How does a binder grip a surface where greasy side chains sit among charged ones? The target here, a putative acyl carrier protein from Spiroplasma, offered leucines, methionines and isoleucines mixed with acids and bases. Covering the first kind risks cutting the second off from water without giving them a partner.

The target's sequence: MNILEEIKKVFHENGIKQNITMDTVFKDLGIDSLDLMDLVIIAEKKLNVRIPDDKLMDINKVSDLVAIIEELKK

The starting binder, a nanobody: QVQLVESGGGLVQAGGSLRLSCGASGTSISVRAFGWYRQASGKQRELVASILTESYIDYADSVKGRFTISRDNAKNTVYLQMNSLKPEDTAVYYCKALVYEGYDTHHYWGQGTQVTVSS

Nobody measured binding here, and every structure and outcome came from a computer prediction. Residues are numbered sequentially along each chain, not by an antibody scheme.

At the start, the binder's CDR2 loop met the target's Ser33 and Met57, while CDR3 lay along a helix carrying Leu34, Met37, Asp38 and Ile41. Each mutant was built on the working design, the best so far, and compared with it.

The pair F34L and L98V seemed to hurt predicted binding. In CDR3, Leu98 had rested against the target's Leu34, Met37 and Asp38, while Phe34 in CDR1 only grazed the target. Valine may have been too short to fill in for leucine, but the mutant could not be placed reliably.

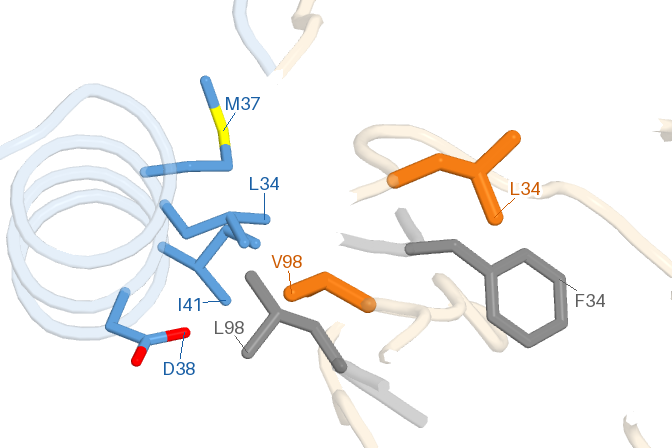
L98V and F34L near the target's Leu34, Met37, Asp38 and Ile41, with old side chains gray, new ones orange and target residues blue. These views use one predicted model apiece and draw its polar contacts as dashes; the discussion ignores those that don't recur across predictions.

Under R32L and Y100R, the modelled interface became stronger. In CDR1, Arg32 had formed salt bridges with the target's Glu44 and Asp53. As the pose shifted, Arg100 in CDR3 took them over, where tyrosine had made no lasting contact, and hydrogen-bonded to the backbone of target Ile51. The binder's Leu32 settled against the target's Met37, Asp53 and Leu56. The gain plausibly came from keeping the charge pairing while adding hydrophobic contact. This became the working design.

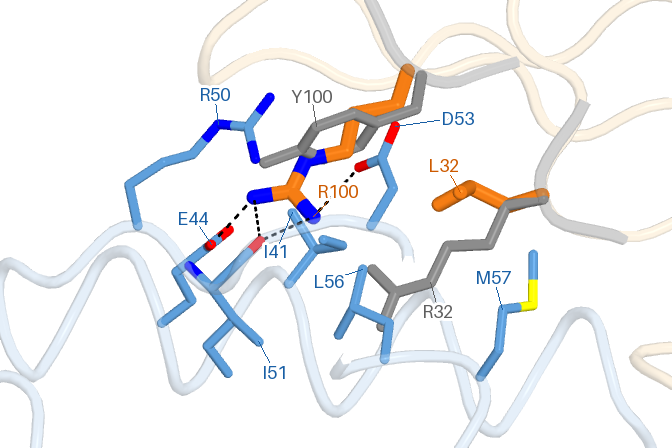
Y100R and R32L near the target's Glu44, Ile51, Asp53 and Leu56, with the old binder laid onto the new pose.

With G35P, L52F, Y56W and D58W, the binder was predicted to bind far worse. In CDR2, Leu52 had covered the target's Met37 and Met57, Tyr56 had nestled among its Phe26, Lys27, Ser33 and Leu36, and Asp58 had paired with its Lys27. Larger rings may have crowded this patch, or proline may have strained the binder's backbone. No trustworthy pose emerged to settle it.

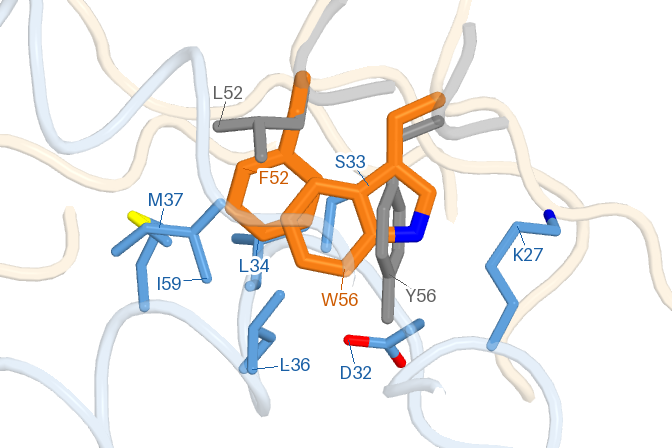
Y56W and L52F laid onto the earlier pose, near the target's Lys27, Ser33, Leu36 and Met37.

After L52S, D58Y, A97D and G102A, the binder showed a large loss in predicted affinity, with no dependable pose. Serine would offer the target's methionines little cover, and tyrosine could not keep the salt bridge to its Lys27. In CDR3, Ala97 had hardly met the target, while Gly102's backbone had bonded to target Arg50. Blame could not be divided.

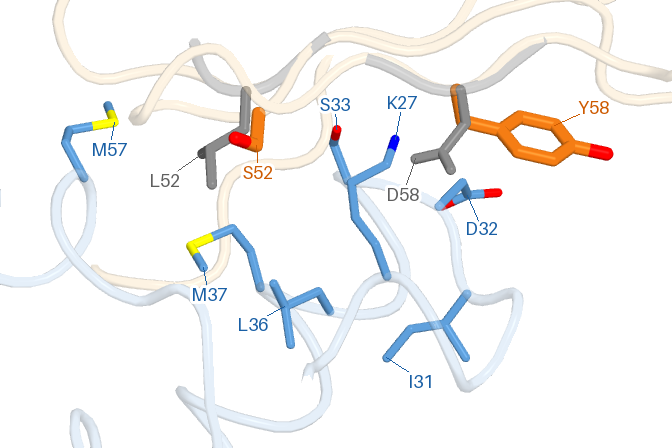
L52S and D58Y laid onto the earlier pose, near the target's Lys27, Asp32, Met37 and Met57.

The mutant with D104E and T105S, both in CDR3, outperformed the working design in the prediction and replaced it. Thr105 had leaned on the target's Ile41, whereas serine hydrogen-bonded to its Asp38, a natural partner for a hydroxyl. Binder position 104 stayed peripheral with either acid, so the serine was the likelier contributor.

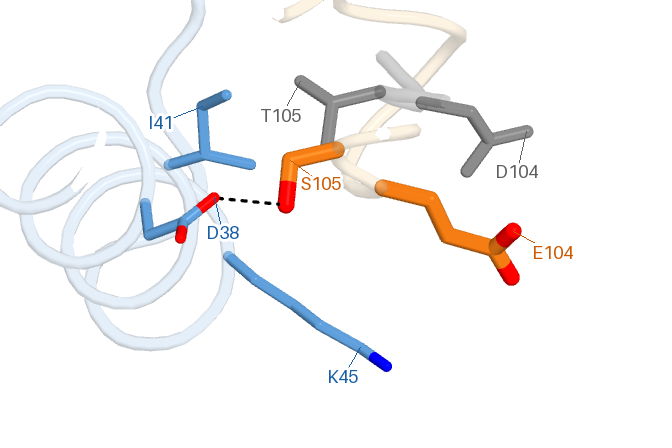
T105S and D104E beside the target's Asp38, Ile41 and Lys45.

Combining G35F and T53W appeared to hurt modelled binding badly. The binder's Gly35 had just brushed target Leu34, and its Thr53 in CDR2 had lain against target Met57. Both mutations put a large ring in place of a small residue, so crowding was plausible, though the mutant's placement was too uncertain to show it.

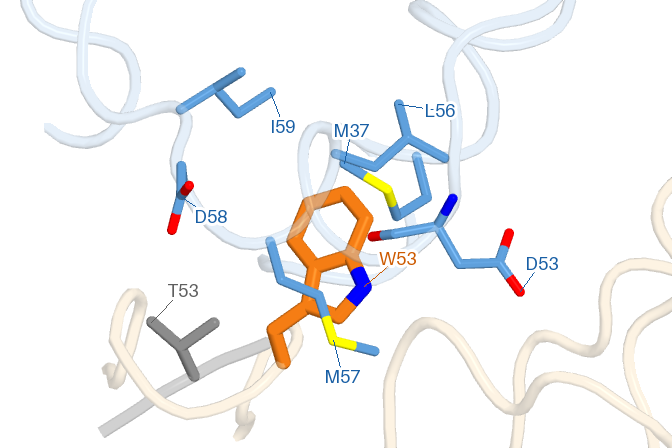
T53W laid onto the earlier pose, near the target's Asp53, Leu56 and Met57.

Under D58N and E104D, the predicted interface was neither stronger nor weaker, and the working design stayed. The binder's Asp58 had by now only skimmed the target, whereas asparagine, which can donate hydrogen bonds, engaged the backbone of target Ile31 and Ser33. Binder position 104 remained marginal. The contacts did not explain why the new bonds brought no net gain.

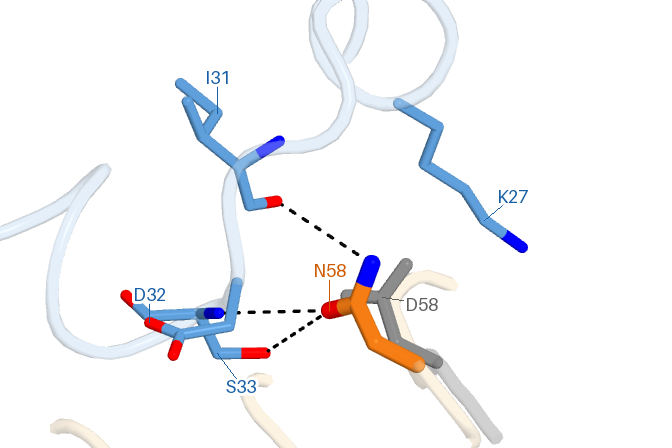
D58N beside the target's Lys27, Ile31, Asp32 and Ser33.

The A97M and G102P mutant was expected to bind worse. Proline has no backbone NH, and the bond from the binder's Gly102 to target Arg50 disappeared. Its neighbor Tyr103 traded a bond to the backbone of target Val49 for one to Asn48. Methionine added little at binder position 97, so a disturbed CDR3 loop was a reasonable suspect.

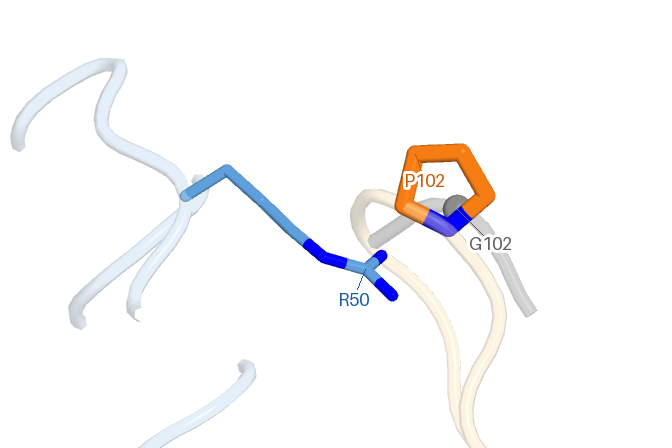
G102P beside the target's Arg50.

After A33T and D58N, the binder gained predicted affinity, and both mutations were carried forward. In CDR1, Ala33 had touched the target's Ser33 and Leu34. Threonine, with both a hydroxyl and a methyl, kept those contacts, hydrogen-bonded to that serine and reached target Met37. The binder's Asn58 again found the target's backbone. Since D58N had brought no gain alongside E104D, threonine probably mattered more.

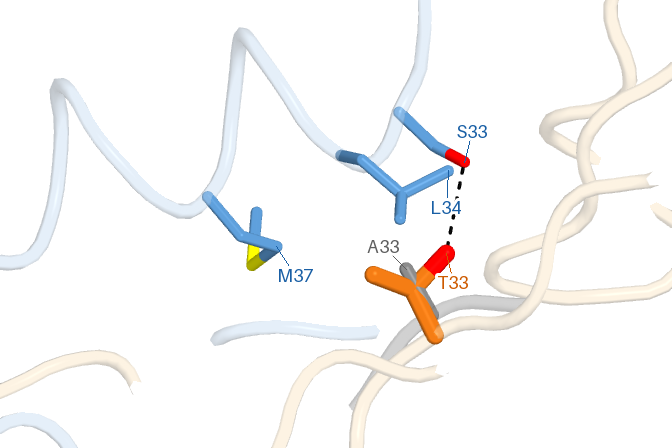
A33T against the target's Ser33, Leu34 and Met37.

A mutant carrying N58D and R100Y performed far below the working design in the model. The binder's Tyr100 still touched target Ile41 and hydrogen-bonded to Glu44, but a neutral ring could not keep arginine's salt bridges to Glu44 and Asp53. The binder's Asp58 exchanged its bonds to the target's backbone for a salt bridge with Lys27, apparently too little to compensate.

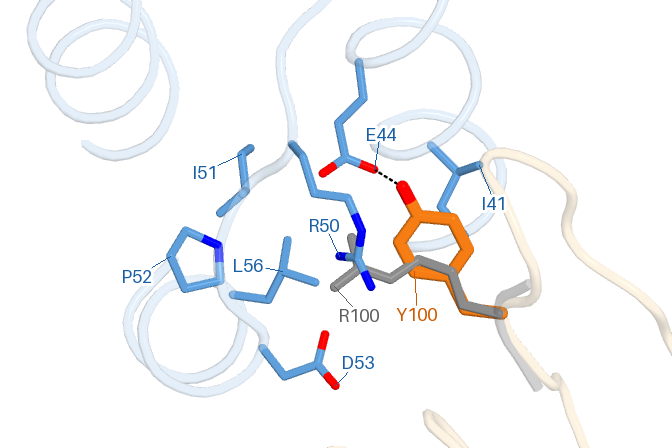
R100Y among the target's Ile41, Glu44, Arg50 and Asp53.

Pairing N58K with R100Y also seemed to damage predicted binding severely. The binder's Lys58 reached the backbone of target Gly30 instead of Ile31 and Ser33, and Tyr100 again lacked the salt bridges. Similar losses with opposite charges at position 58 pointed toward the missing arginine, although both mutants also gave up Asn58.

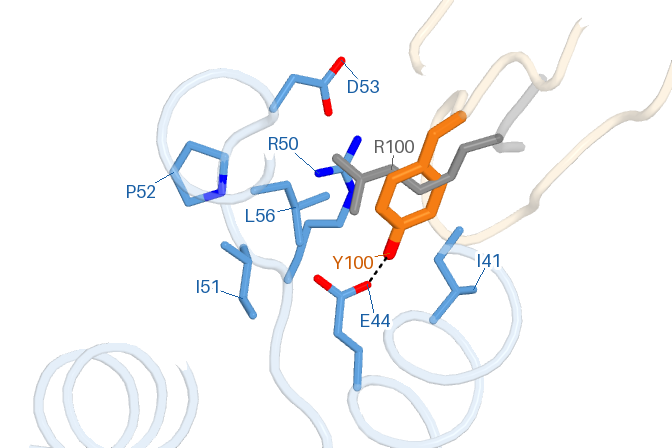
R100Y, from the N58K mutant, near the target's Glu44, Ile51, Asp53 and Leu56.

Under F34P and L98N, the computed interface became much weaker. The binder's Leu98 had spanned target Leu34 and Met37, but polar asparagine kept only the leucine. Proline removed the faint contacts of the binder's Phe34 and may have distorted CDR1, since nearby Leu32 and Thr33 both lost interactions.

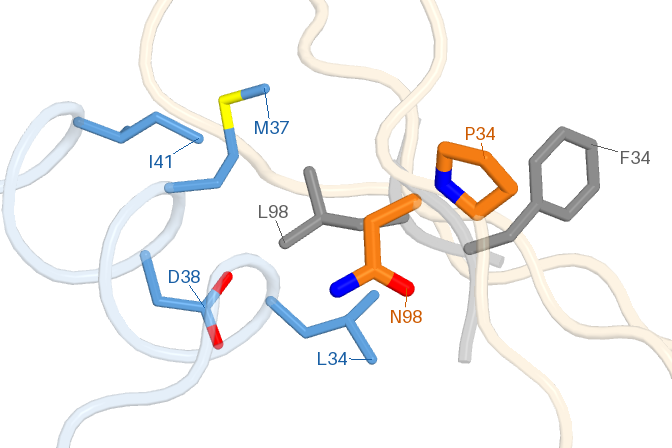
L98N and F34P near the target's Leu34, Met37, Asp38 and Ile41.

With G35D and L98F, the prediction was for far poorer binding. The binder's Phe98 kept leucine's contacts and added target Ile41, yet its Thr33 lost its hold on the target's Ser33, Leu34 and Met37. The larger ring may have displaced CDR1, or the binder's new Asp35 may have been unwelcome at the edge of target Leu34.

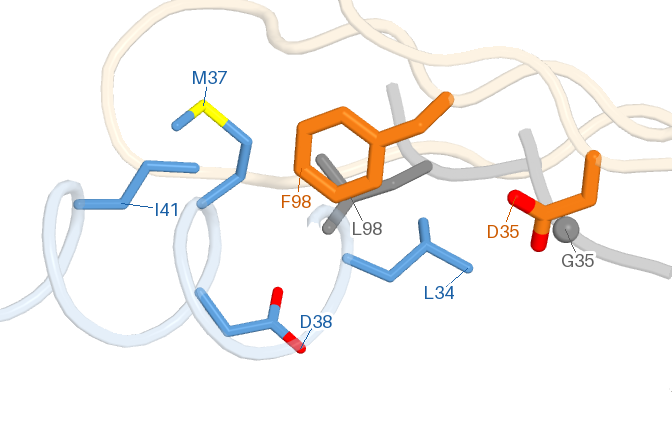
L98F and G35D beside the target's Leu34, Met37 and Ile41.

After F34L and Y56N, expected affinity fell steeply. The binder's Tyr56 had lain against the target's Phe26, Lys27, Ser33 and Leu36, whereas the small asparagine made only glancing contacts. Binder position 34 was marginal before and after, so the lost ring was the more obvious explanation.

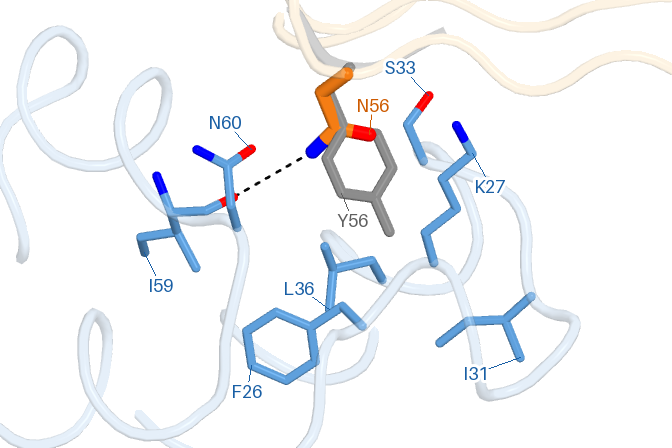
Y56N near the target's Phe26, Lys27, Ser33 and Leu36.

The CDR2 mutant with S50Q and S55T fared far worse than the working design in the prediction. The binder's Ser50 had hydrogen-bonded to both the side chain and backbone of target Ser33. Glutamine bonded to target Asp32 instead, and the binder's Thr33 also lost its bond to the serine. A new backbone bond from binder Thr55 to target Lys27 did not rescue it. This spot probably needed a short polar group.

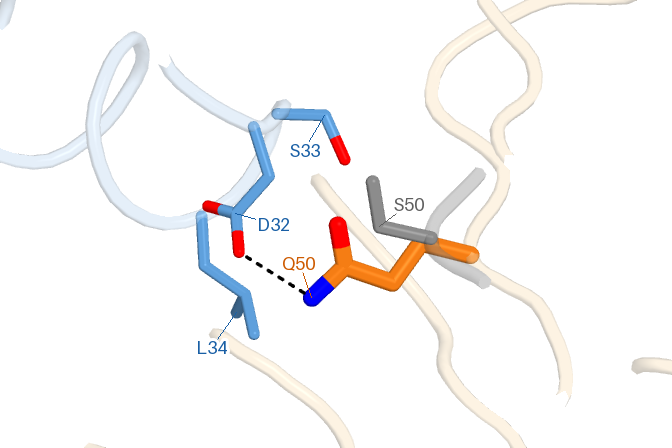
S50Q beside the target's Asp32, Ser33 and Leu34.

Together, S30R, F34M, T53S and V99I seemed to help modelled binding, and they joined the working design. The binder's Ser53 kept threonine's contact with target Met57 and added a hydrogen bond to its backbone, perhaps because losing a methyl let the hydroxyl reorient. The binder's Arg30 and Met34 only grazed the target, and Ile99 made no steady contact. Framework Tyr37 regained a bond to target Asp32. No single mutation could claim the gain.

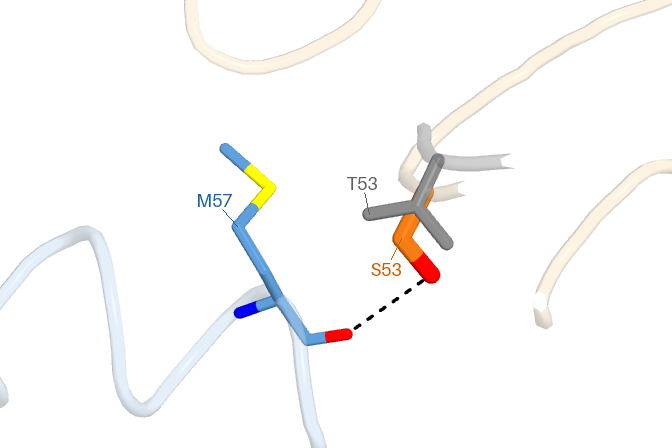
T53S against the target's Met57.

Under R30S and E101R, predicted binding was about the same, and neither was kept. The binder's Arg30 had been at the fringe of target Asp53 and Met57, and its Glu101 at the fringe of Arg50. Neither replacement kept those contacts, suggesting that they counted for little.

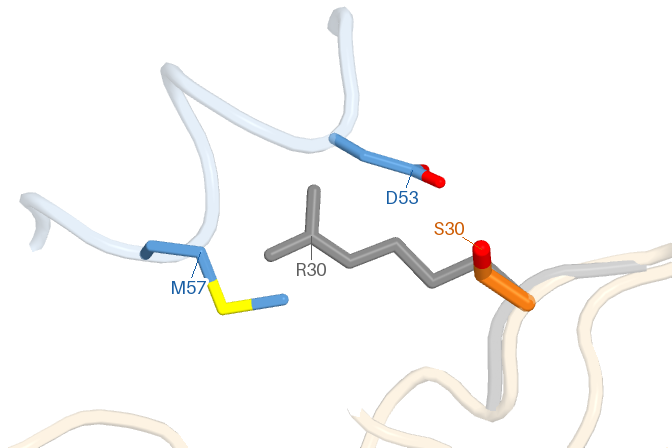
R30S near the target's Asp53 and Met57.

The best design overall therefore carried S30R, R32L, A33T, F34M, T53S, D58N, V99I, Y100R, D104E and T105S. It was predicted to bind far better than the starting nanobody, with a confidently modelled interface.

Its sequence: QVQLVESGGGLVQAGGSLRLSCGASGTSIRVLTMGWYRQASGKQRELVASILSESYINYADSVKGRFTISRDNAKNTVYLQMNSLKPEDTAVYYCKALIREGYESHHYWGQGTQVTVSS

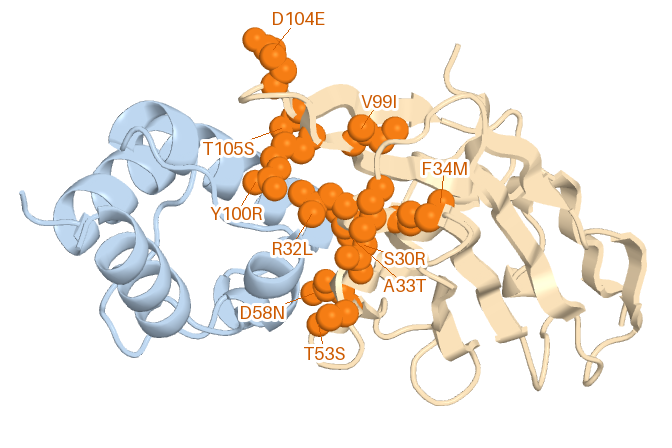
The final complex, with the target pale blue, the binder pale orange and side chains that differ from the start as orange spheres.

Because mutations always came in groups, the lessons for single positions remained inferences. The predictions favored a positive charge at binder position 100, paired with the target's Glu44 and Asp53 despite its nearby Arg50. They favored leucines at binder positions 32, 52 and 98 around target Met37, and tyrosine at position 56 against target Phe26 and Leu36. Elsewhere they preferred compact polar side chains: the binder's Thr33 and Ser50 for target Ser33, its Asn58 and Ser53 for exposed target backbone, and its Ser105 for target Asp38.

The predictions went against mutants that replaced the binder's Gly35 or Gly102, introduced proline, lengthened Ser50, put large rings at positions 52, 53 or 58, or gave up Leu98, Tyr56 or Arg100. What they favored was a close fit, with hydrophobic side chains of the right size, short hydrogen-bonding groups beside them and a well-placed arginine.